Substitutions in an antibody Fv directed at a bacterial N-acetyltransferase

The target is [ribosomal protein bS18]-alanine N-acetyltransferase from Zetaproteobacteria, with the sequence: MGLNYRSGTIDDIEHVFRLSRLVLDEAWSKNVMLQSLQVGYDLYVCYQETMLAGYVLSQDILLETQIMQVCVHQDVRGMGVGKTLMLMLMQDKQDADELMLEVRSSNALAQGFYAHLGFKQAGVRPNYYSKTKTKPREDAVVMVYSPA

The starting antibody Fv, with its heavy and light chains each numbered sequentially, is: VH: DVQLQESGPSLVKPSQTLSLTCSVTGDSIILHAWSWIRKFPGNRLEYMGYVLILGNTYYNPSLKSRISITRDTSKNQYYLDLNSVTTEDTATYYCANVNGDYWGQGTLVTVSA VL: DIVLTQSPATLSVTPGNSVSLSCRASQSVSNYLHWYQQKSHESPRLLIKYASQSVSGIPSRFSGSGSGTDFTLSINSVETEDFGMYFCQQGVTYYITFGGGTKLEIK

Computed backbone of the complex, before any changes:
Amino acid sequence: MGLNYRSGTIDDIEHVFRLSRLVLDEAWSKNVMLQSLQVGYDLYVCYQETMLAGYVLSQDILLETQIMQVCVHQDVRGMGVGKTLMLMLMQDKQDADELMLEVRSSNALAQGFYAHLGFKQAGVRPNYYSKTKTKPREDAVVMVYSPA
Amino acid sequence: DVQLQESGPSLVKPSQTLSLTCSVTGDSIILHAWSWIRKFPGNRLEYMGYVLILGNTYYNPSLKSRISITRDTSKNQYYLDLNSVTTEDTATYYCANVNGDYWGQGTLVTVSA
Amino acid sequence: DIVLTQSPATLSVTPGNSVSLSCRASQSVSNYLHWYQQKSHESPRLLIKYASQSVSGIPSRFSGSGSGTDFTLSINSVETEDFGMYFCQQGVTYYITFGGGTKLEIK
Repeated sequence: MGLNYRSGTIDDIEHVFRLSRLVLDEAWSKNVMLQSLQVGYDLYVCYQETMLAGYVLSQDILLETQIMQVCVHQDVRGMGVGKTLMLMLMQDKQDADELMLEVRSSNALAQGFYAHLGFKQAGVRPNYYSKTKTKPREDAVVMVYSPA
Repeated sequence: DVQLQESGPSLVKPSQTLSLTCSVTGDSIILHAWSWIRKFPGNRLEYMGYVLILGNTYYNPSLKSRISITRDTSKNQYYLDLNSVTTEDTATYYCANVNGDYWGQGTLVTVSA
Repeated sequence: DIVLTQSPATLSVTPGNSVSLSCRASQSVSNYLHWYQQKSHESPRLLIKYASQSVSGIPSRFSGSGSGTDFTLSINSVETEDFGMYFCQQGVTYYITFGGGTKLEIK
């Protein structure tokens, strides 16, 4: 099965929104996702045929790239989709001082994934994540990558 | 259309904490980075600090121990707290996004005994 | 700290004439320099971003030039609505600063 990687556009938002609801605990509304692209967020997408396999959403502000969402469809986990999407973003953002993201303190797998890409823990935000049906209120681990 | 409105006290006594609210309509505050800027008598502008989209904050070093900028995404508001004010903190306070596209109208705060 | 020095402090001009406002940085800010206008009793308004990029809704008589440490805001054929304060702002570091301003007033 071929995996097709490209920059995303507003035309991808319906697929992105549906995948976000499947993967994220605190998914944005479709309207907020649409607004993000309208105000200049960058979207990176991967399709397997017509199925959105994954995406990354980021925003550049000042000298920093803030990575807002990283989503991979569960059916293609382990196929390198998340890694390839992150490498695309990291290649495009070589001029940033830092790339930054936040991840639940309990999510050791994601932390390990970002660490393998060269991200390092830079701090903790206490009680950043609100309580959900399945998860308690939780700290965020802040991870950063400094392009050479 | 995005609109910003400052609210809070117009008069604060020395040594107290100045607390201001910026109410945002038209967009969700989670999409932007938000700042507080003040204009002193004599038309000098000072960038006080800002909060980026992921919630990390950066403060003017001259204010570092006194300033806090926070957000409440459920109310679509962000806040300034400035501790231990003196008469030198008398200024017009503005909320704005970091890119400078959106500004509140400003609120004059006087610090006086 | 990056210090932005604006000159002149006050500039008197007859409407219809063109003017240039200077902003000098104490160290390179690359092109991360922006220009704002502030009229009496109004909020600042972004005029030029990234040294020379136009901003939607701003008259074409405003233009910016420069890079590094020396920057210029040009106003071609000043109109009566243009009088007020003009500030440069740098954002090359996380500690954003403004210049001291230039007052543009009627001659």

Every structure and outcome described here comes from computational prediction, not from an assay.

Carrying light Y94R, the binder is predicted to attach to the target far less firmly than the starting design. Light Tyr94, in CDR-L3, lies against target Glu64 and hydrogen bonds to it. Arginine could in principle pair with that carboxylate, but the substituted binder cannot be placed reliably on the target. The tyrosine's interaction may therefore matter in this setting, and the starting design is retained.

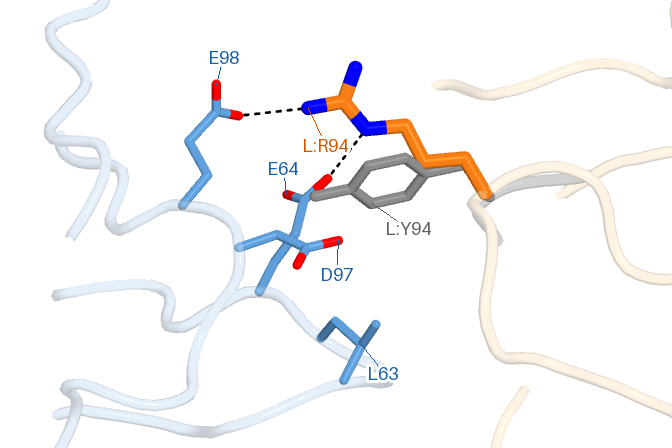
Light Y94R beside target Leu63, Glu64, Asp97 and Glu98, with the old side chain in gray, the new one in orange and target residues in blue. Each close-up shows one of several predicted models, with close polar atoms joined by dashes; some don't hold up in repeat predictions, and the text doesn't count them.

The heavy L54M substitution severely hurts predicted binding. Heavy Leu54, in CDR-H2, nestles among target Gln66, Met68, Met100 and Leu101, while its backbone hydrogen bonds to Gln66 and Tyr128. With methionine, no dependable complex emerges. Since both residues are hydrophobic, the site may depend on the branched shape of leucine, which stays.

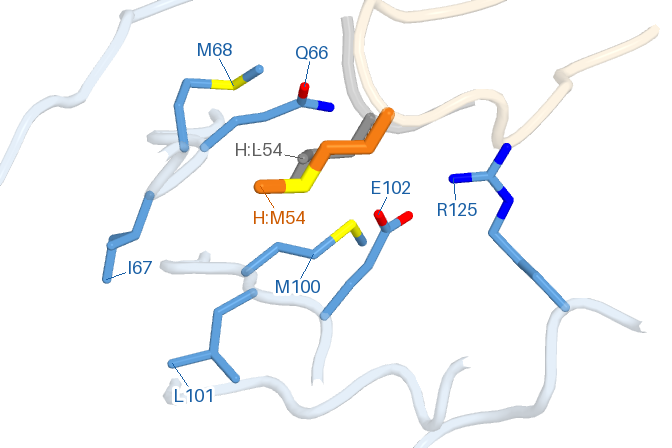
Heavy L54M among target residues including Gln66, Met68, Met100 and Leu101.

If the binder acquires heavy I53Y, heavy L54T and light Y32L together, the complex is expected to be far less stable. Heavy Ile53 originally contacts target Gln59 and Met68 and makes a backbone hydrogen bond to Gln66, whereas light Tyr32, in CDR-L1, only grazes target Leu63. The new design has no well-defined binding mode. A bulky ring at heavy position 53 or a small polar group at 54 could each disturb the fit of CDR-H2, but the three effects cannot be separated, and none of the substitutions is kept.

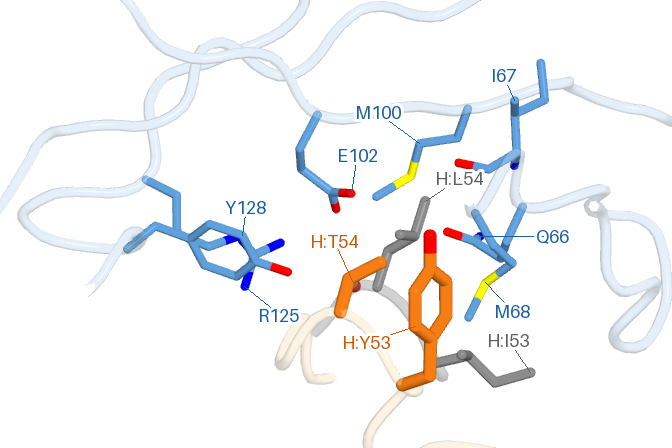
Heavy I53Y and L54T near target Gln66, Met68, Met100 and Tyr128.

The light V92A design is classed by the prediction as affinity-enhancing. Valine at this CDR-L3 position makes only marginal contact with target Leu63, and the smaller alanine does the same, so the contacts do not explain the gain. This becomes the best design so far.

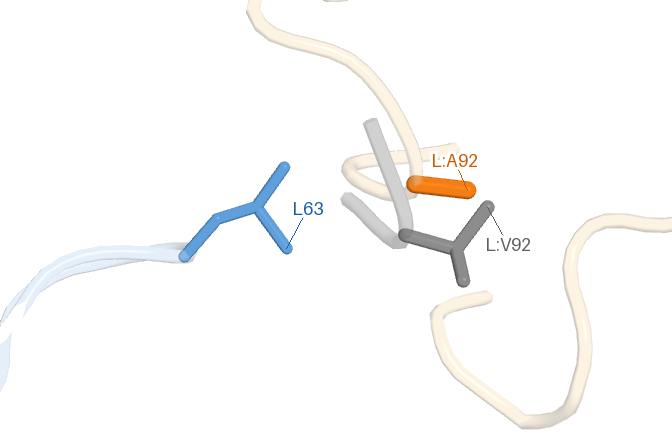
Light V92A next to target Leu63.

Assessed with light Y94R added to light V92A, the binder underperforms the best design so far in predicted binding. Light Tyr94 here rests against target Leu63 and Glu64 and hydrogen bonds to the latter, while arginine finds no lasting partner on the target. The loss plausibly reflects contacts given up without replacement, and the tyrosine is retained.

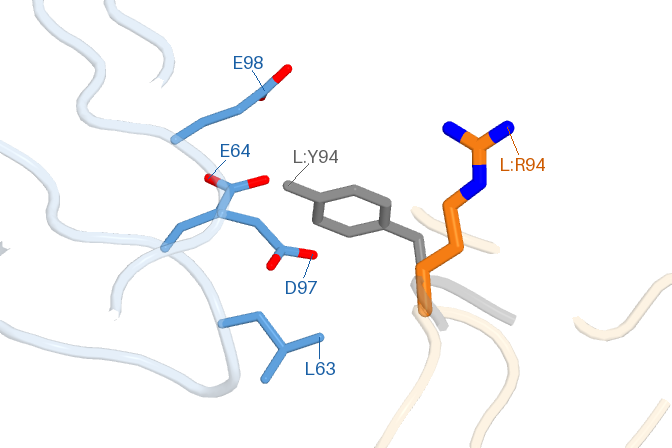
Light Y94R with target Leu63, Glu64, Asp97 and Glu98.

With heavy L52S, the binder is expected to hold the target much less firmly. Heavy Leu52, in CDR-H2, lies across target Ile61, Glu64 and Gln66, all in strands, and the serine design settles into no reliable orientation. Serine is probably too small and polar to cover this surface, particularly the hydrophobic Ile61. The substitution is dropped.

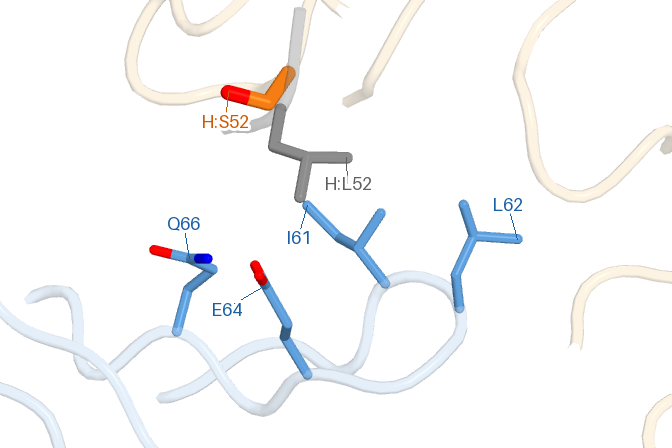
Heavy L52S facing target Ile61, Leu62, Glu64 and Gln66.

The heavy L54K substitution greatly weakens computed binding. In the best design so far, heavy Leu54 keeps its packing around target Met68 and Met100, and its backbone hydrogen bonds to Arg125 as well as Gln66 and Tyr128. Lysine yields no trustworthy complex and is not kept. A charge is likely to be costly among these nonpolar side chains, though the earlier methionine result suggests that shape matters too.

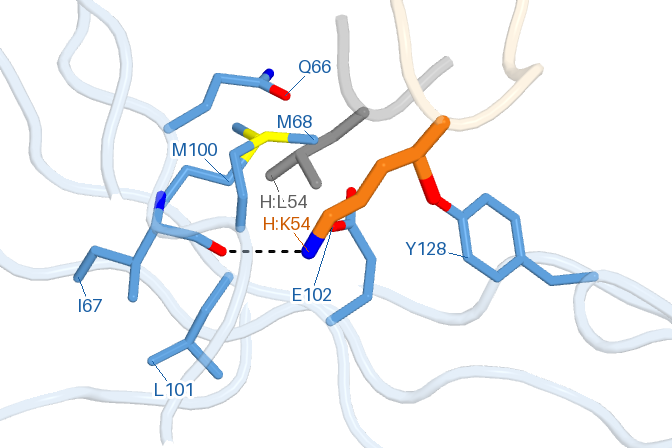
Heavy L54K among target residues including Gln66, Met68, Met100 and Tyr128.

Once the binder acquires heavy I53P, the complex is predicted to be far more stable. Proline preserves the isoleucine's contact with target Met68 but gives up the contact with Gln59 and the backbone hydrogen bond to Gln66. Heavy Val98 also leaves target Ile61, and light Tyr94 loses its hydrogen bond to target Glu64.

The gains appear in CDR-H1, where heavy Ser28 now touches target Val32 and forms a backbone hydrogen bond to Gln35, and the backbone of heavy Leu31 bonds to target Gln59. Because proline restricts the backbone, it may hold CDR-H2 in a shape that seats the neighbouring loop better. Heavy I53P joins light V92A in the best design so far.

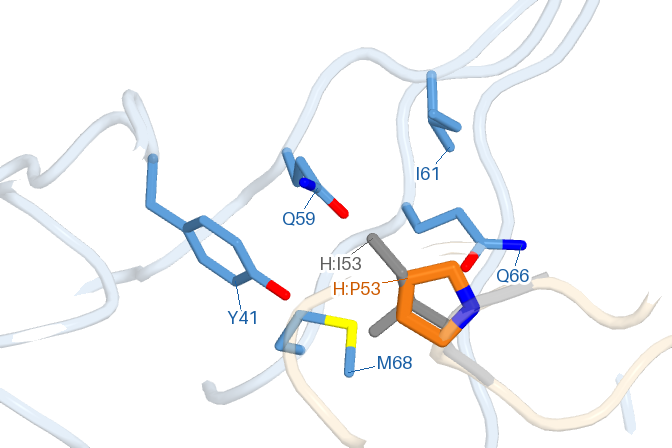
Heavy I53P with target Tyr41, Gln59, Ile61, Gln66 and Met68.

On this background, light Y94R is classed as roughly neutral for predicted affinity. The tyrosine's packing against target Leu63 and Glu64 gives way to salt bridges from arginine to Glu64 and Glu98. Heavy Pro53, heavy Tyr58 and light Tyr32 gain contact with target Gln66, Glu64 and Leu63 respectively, while heavy Asn56 loses its hydrogen bond to target Gln66. A previously harmful substitution is thus tolerated, perhaps because the tyrosine no longer has a hydrogen bond to lose. It brings no clear advantage and is not carried forward.

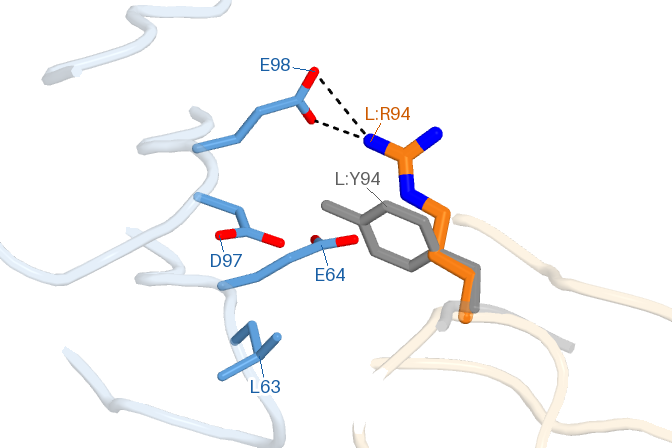
Light Y94R alongside target Leu63 and the acidic Glu64, Asp97 and Glu98.

Evaluated with heavy L52Y, light Y32R and light Y94R, the binder is predicted to perform much like the best design so far. Heavy Tyr52 keeps the leucine's contacts with target Ile61 and Gln66, reaches Glu64 and hydrogen bonds to the Ile61 backbone. Light Arg32, replacing a tyrosine with no persistent contact, bonds to the backbone of target Leu62 and lies against Leu63. Light Arg94 again pairs with target Glu64 and Glu98.

Heavy Pro53 and Tyr58 also gain packing, but heavy Ser28 loses its hydrogen bond to target Gln35. The added polar interactions may do little more than repay the cost of removing water from those groups. None of these substitutions is adopted here.

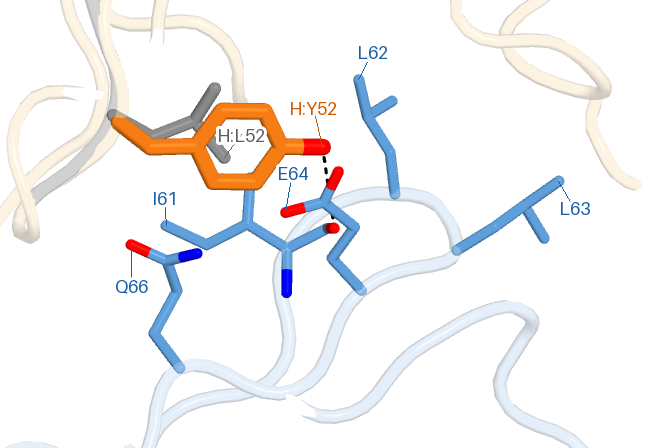
Heavy L52Y against target Ile61, Leu62, Leu63, Glu64 and Gln66.

Carrying heavy S28P, the binder is modelled as attaching with about equal firmness. Proline maintains the serine's contact with target Val32 and exchanges the backbone hydrogen bond to Gln35 for packing against the same residue. The trade appears even, and serine remains.

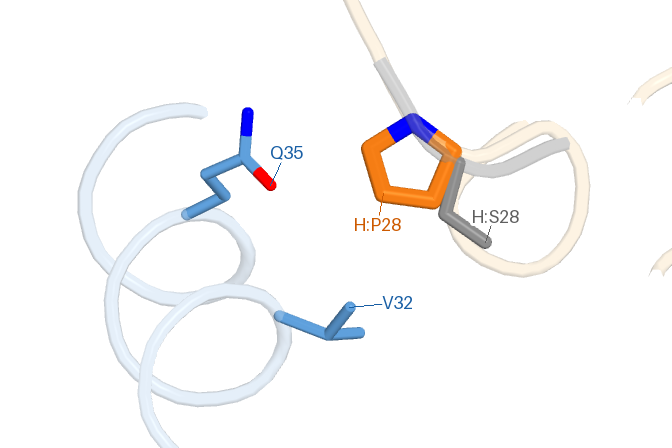
Heavy S28P beside target Val32 and Gln35.

The heavy L31W substitution sharply reduces predicted binding. Heavy Leu31, in CDR-H1, is surrounded by target Trp28, Tyr41 and the helical residues Val32, Gln35 and Ser36, with backbone hydrogen bonds to Tyr41 and Gln59. The tryptophan design has no convincing placement, probably because the indole is too large for this recess, and it is set aside.

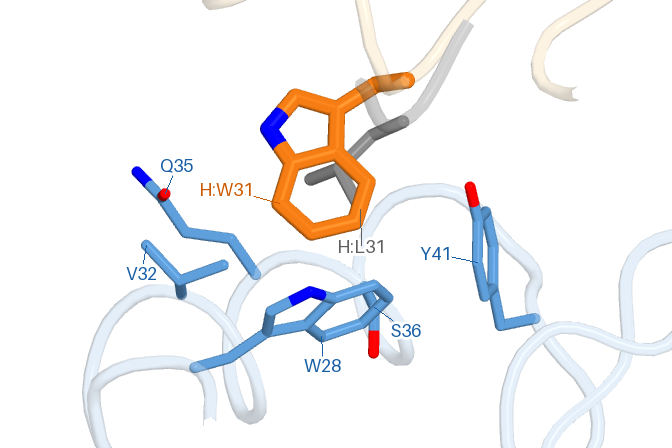
Heavy L31W among target Trp28, Val32, Gln35, Ser36 and Tyr41.

Assuming the binder acquires heavy L31V, light Y32R and light G91D, the complex is expected to be more stable. Heavy Val31 retains contact with target Trp28, Ser36 and Tyr41 and the backbone bond to Tyr41, but lets go of Val32, Gln35 and Gln59. Heavy Asp27 now meets target Gln35. Light Arg32 lies against target Leu62 and Leu63, where tyrosine had no consistent contact, and light Asp91 in CDR-L3 meets target Leu62, whereas glycine only brushed Leu63.

Fuller coverage of this target loop may account for the gain, as may an easier fit for valine, but no substitution can be credited alone. All three pass into the best design so far.

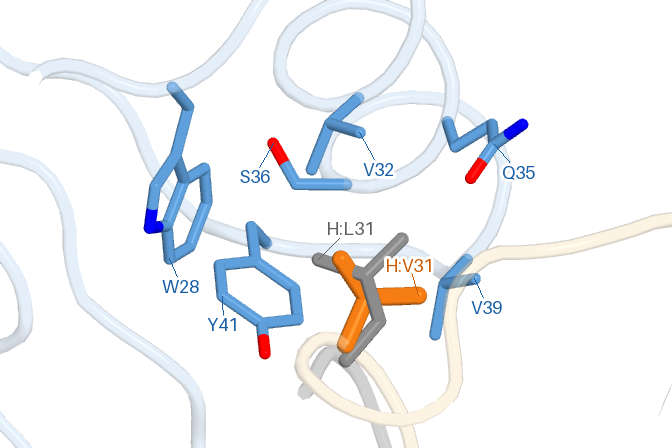
Heavy L31V with target Trp28, Val32, Gln35, Ser36, Val39 and Tyr41.

The design combining heavy L52G, heavy N56Y and light Y94K is predicted to be strongly affinity-reducing. Heavy Gly52 loses the leucine's contact with target Ile61 and scarcely reaches Gln66. Heavy Tyr56, in CDR-H2, gives up the asparagine's hydrogen bonds to target Glu64 and Gln66, instead lying against Met100, Glu102, Arg125 and Val142 and bonding to Glu102. Light Lys94 only skims target Leu62, leaving the tyrosine's contacts with Leu63 and Glu64 unreplaced.

Among other shifts, heavy Val31 trades target Trp28 for Val39, and heavy Leu54 loses target Leu101. The result agrees with the earlier penalty for shrinking heavy Leu52, although the other substitutions may share the blame, and none is kept.

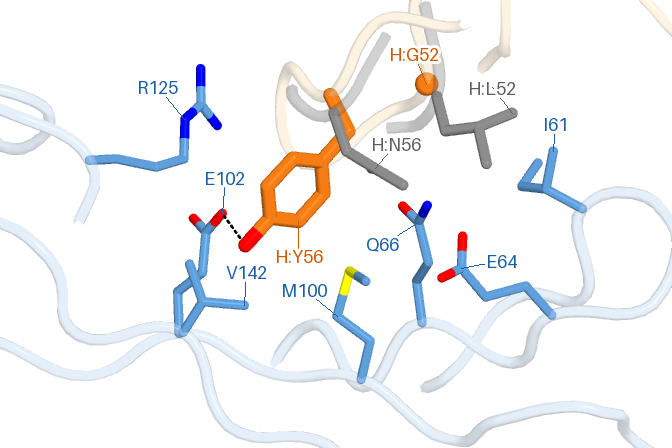
Heavy L52G and N56Y with target Ile61, Glu64, Gln66, Met100, Glu102, Arg125 and Val142.

The best design overall carries heavy L31V and I53P with light Y32R, G91D and V92A. Its interface is modelled with confidence, and it is predicted to bind far better than the starting design. Its sequence is: VH: DVQLQESGPSLVKPSQTLSLTCSVTGDSIIVHAWSWIRKFPGNRLEYMGYVLPLGNTYYNPSLKSRISITRDTSKNQYYLDLNSVTTEDTATYYCANVNGDYWGQGTLVTVSA VL: DIVLTQSPATLSVTPGNSVSLSCRASQSVSNRLHWYQQKSHESPRLLIKYASQSVSGIPSRFSGSGSGTDFTLSINSVETEDFGMYFCQQDATYYITFGGGTKLEIK

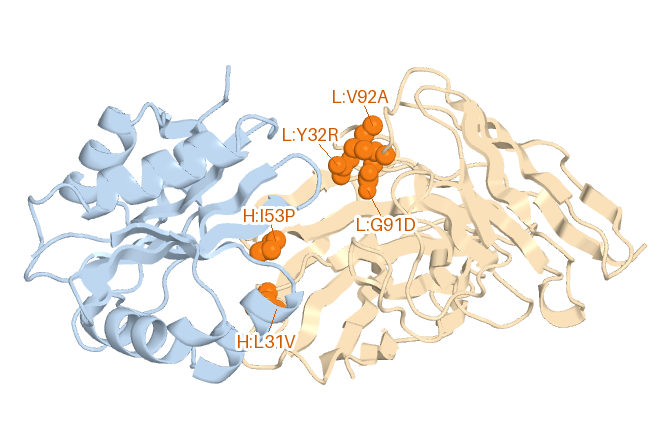
The whole final complex, with the target in pale blue, the binder in pale orange and side chains that differ from the start as orange spheres.

Against this target, the predictions favor an interface centred on CDR-H2. Heavy position 54 is best served by leucine against target Met68 and Met100, and heavy position 53 by proline. Heavy position 52 appears to need enough bulk to cover target Ile61, supplied by leucine or, in one combination, tyrosine. Heavy Asn56 and Tyr58 provide hydrogen bonds to target Glu64, though neither is tested alone. On one flank, a modest aliphatic residue at heavy position 31 suits the recess at target Trp28 and Tyr41. On the other, around target Leu62 and Leu63, light Ala92 is favored, as are light Arg32 and Asp91 when introduced with heavy Val31.

The predictions argue against methionine or lysine at heavy position 54, very small residues at heavy 52 and tryptophan at heavy 31. Tyrosine is the safer choice at light position 94, where arginine at best breaks even despite forming salt bridges. Overall, they favor side chains of fitting size and shape over the simple addition of polar contacts.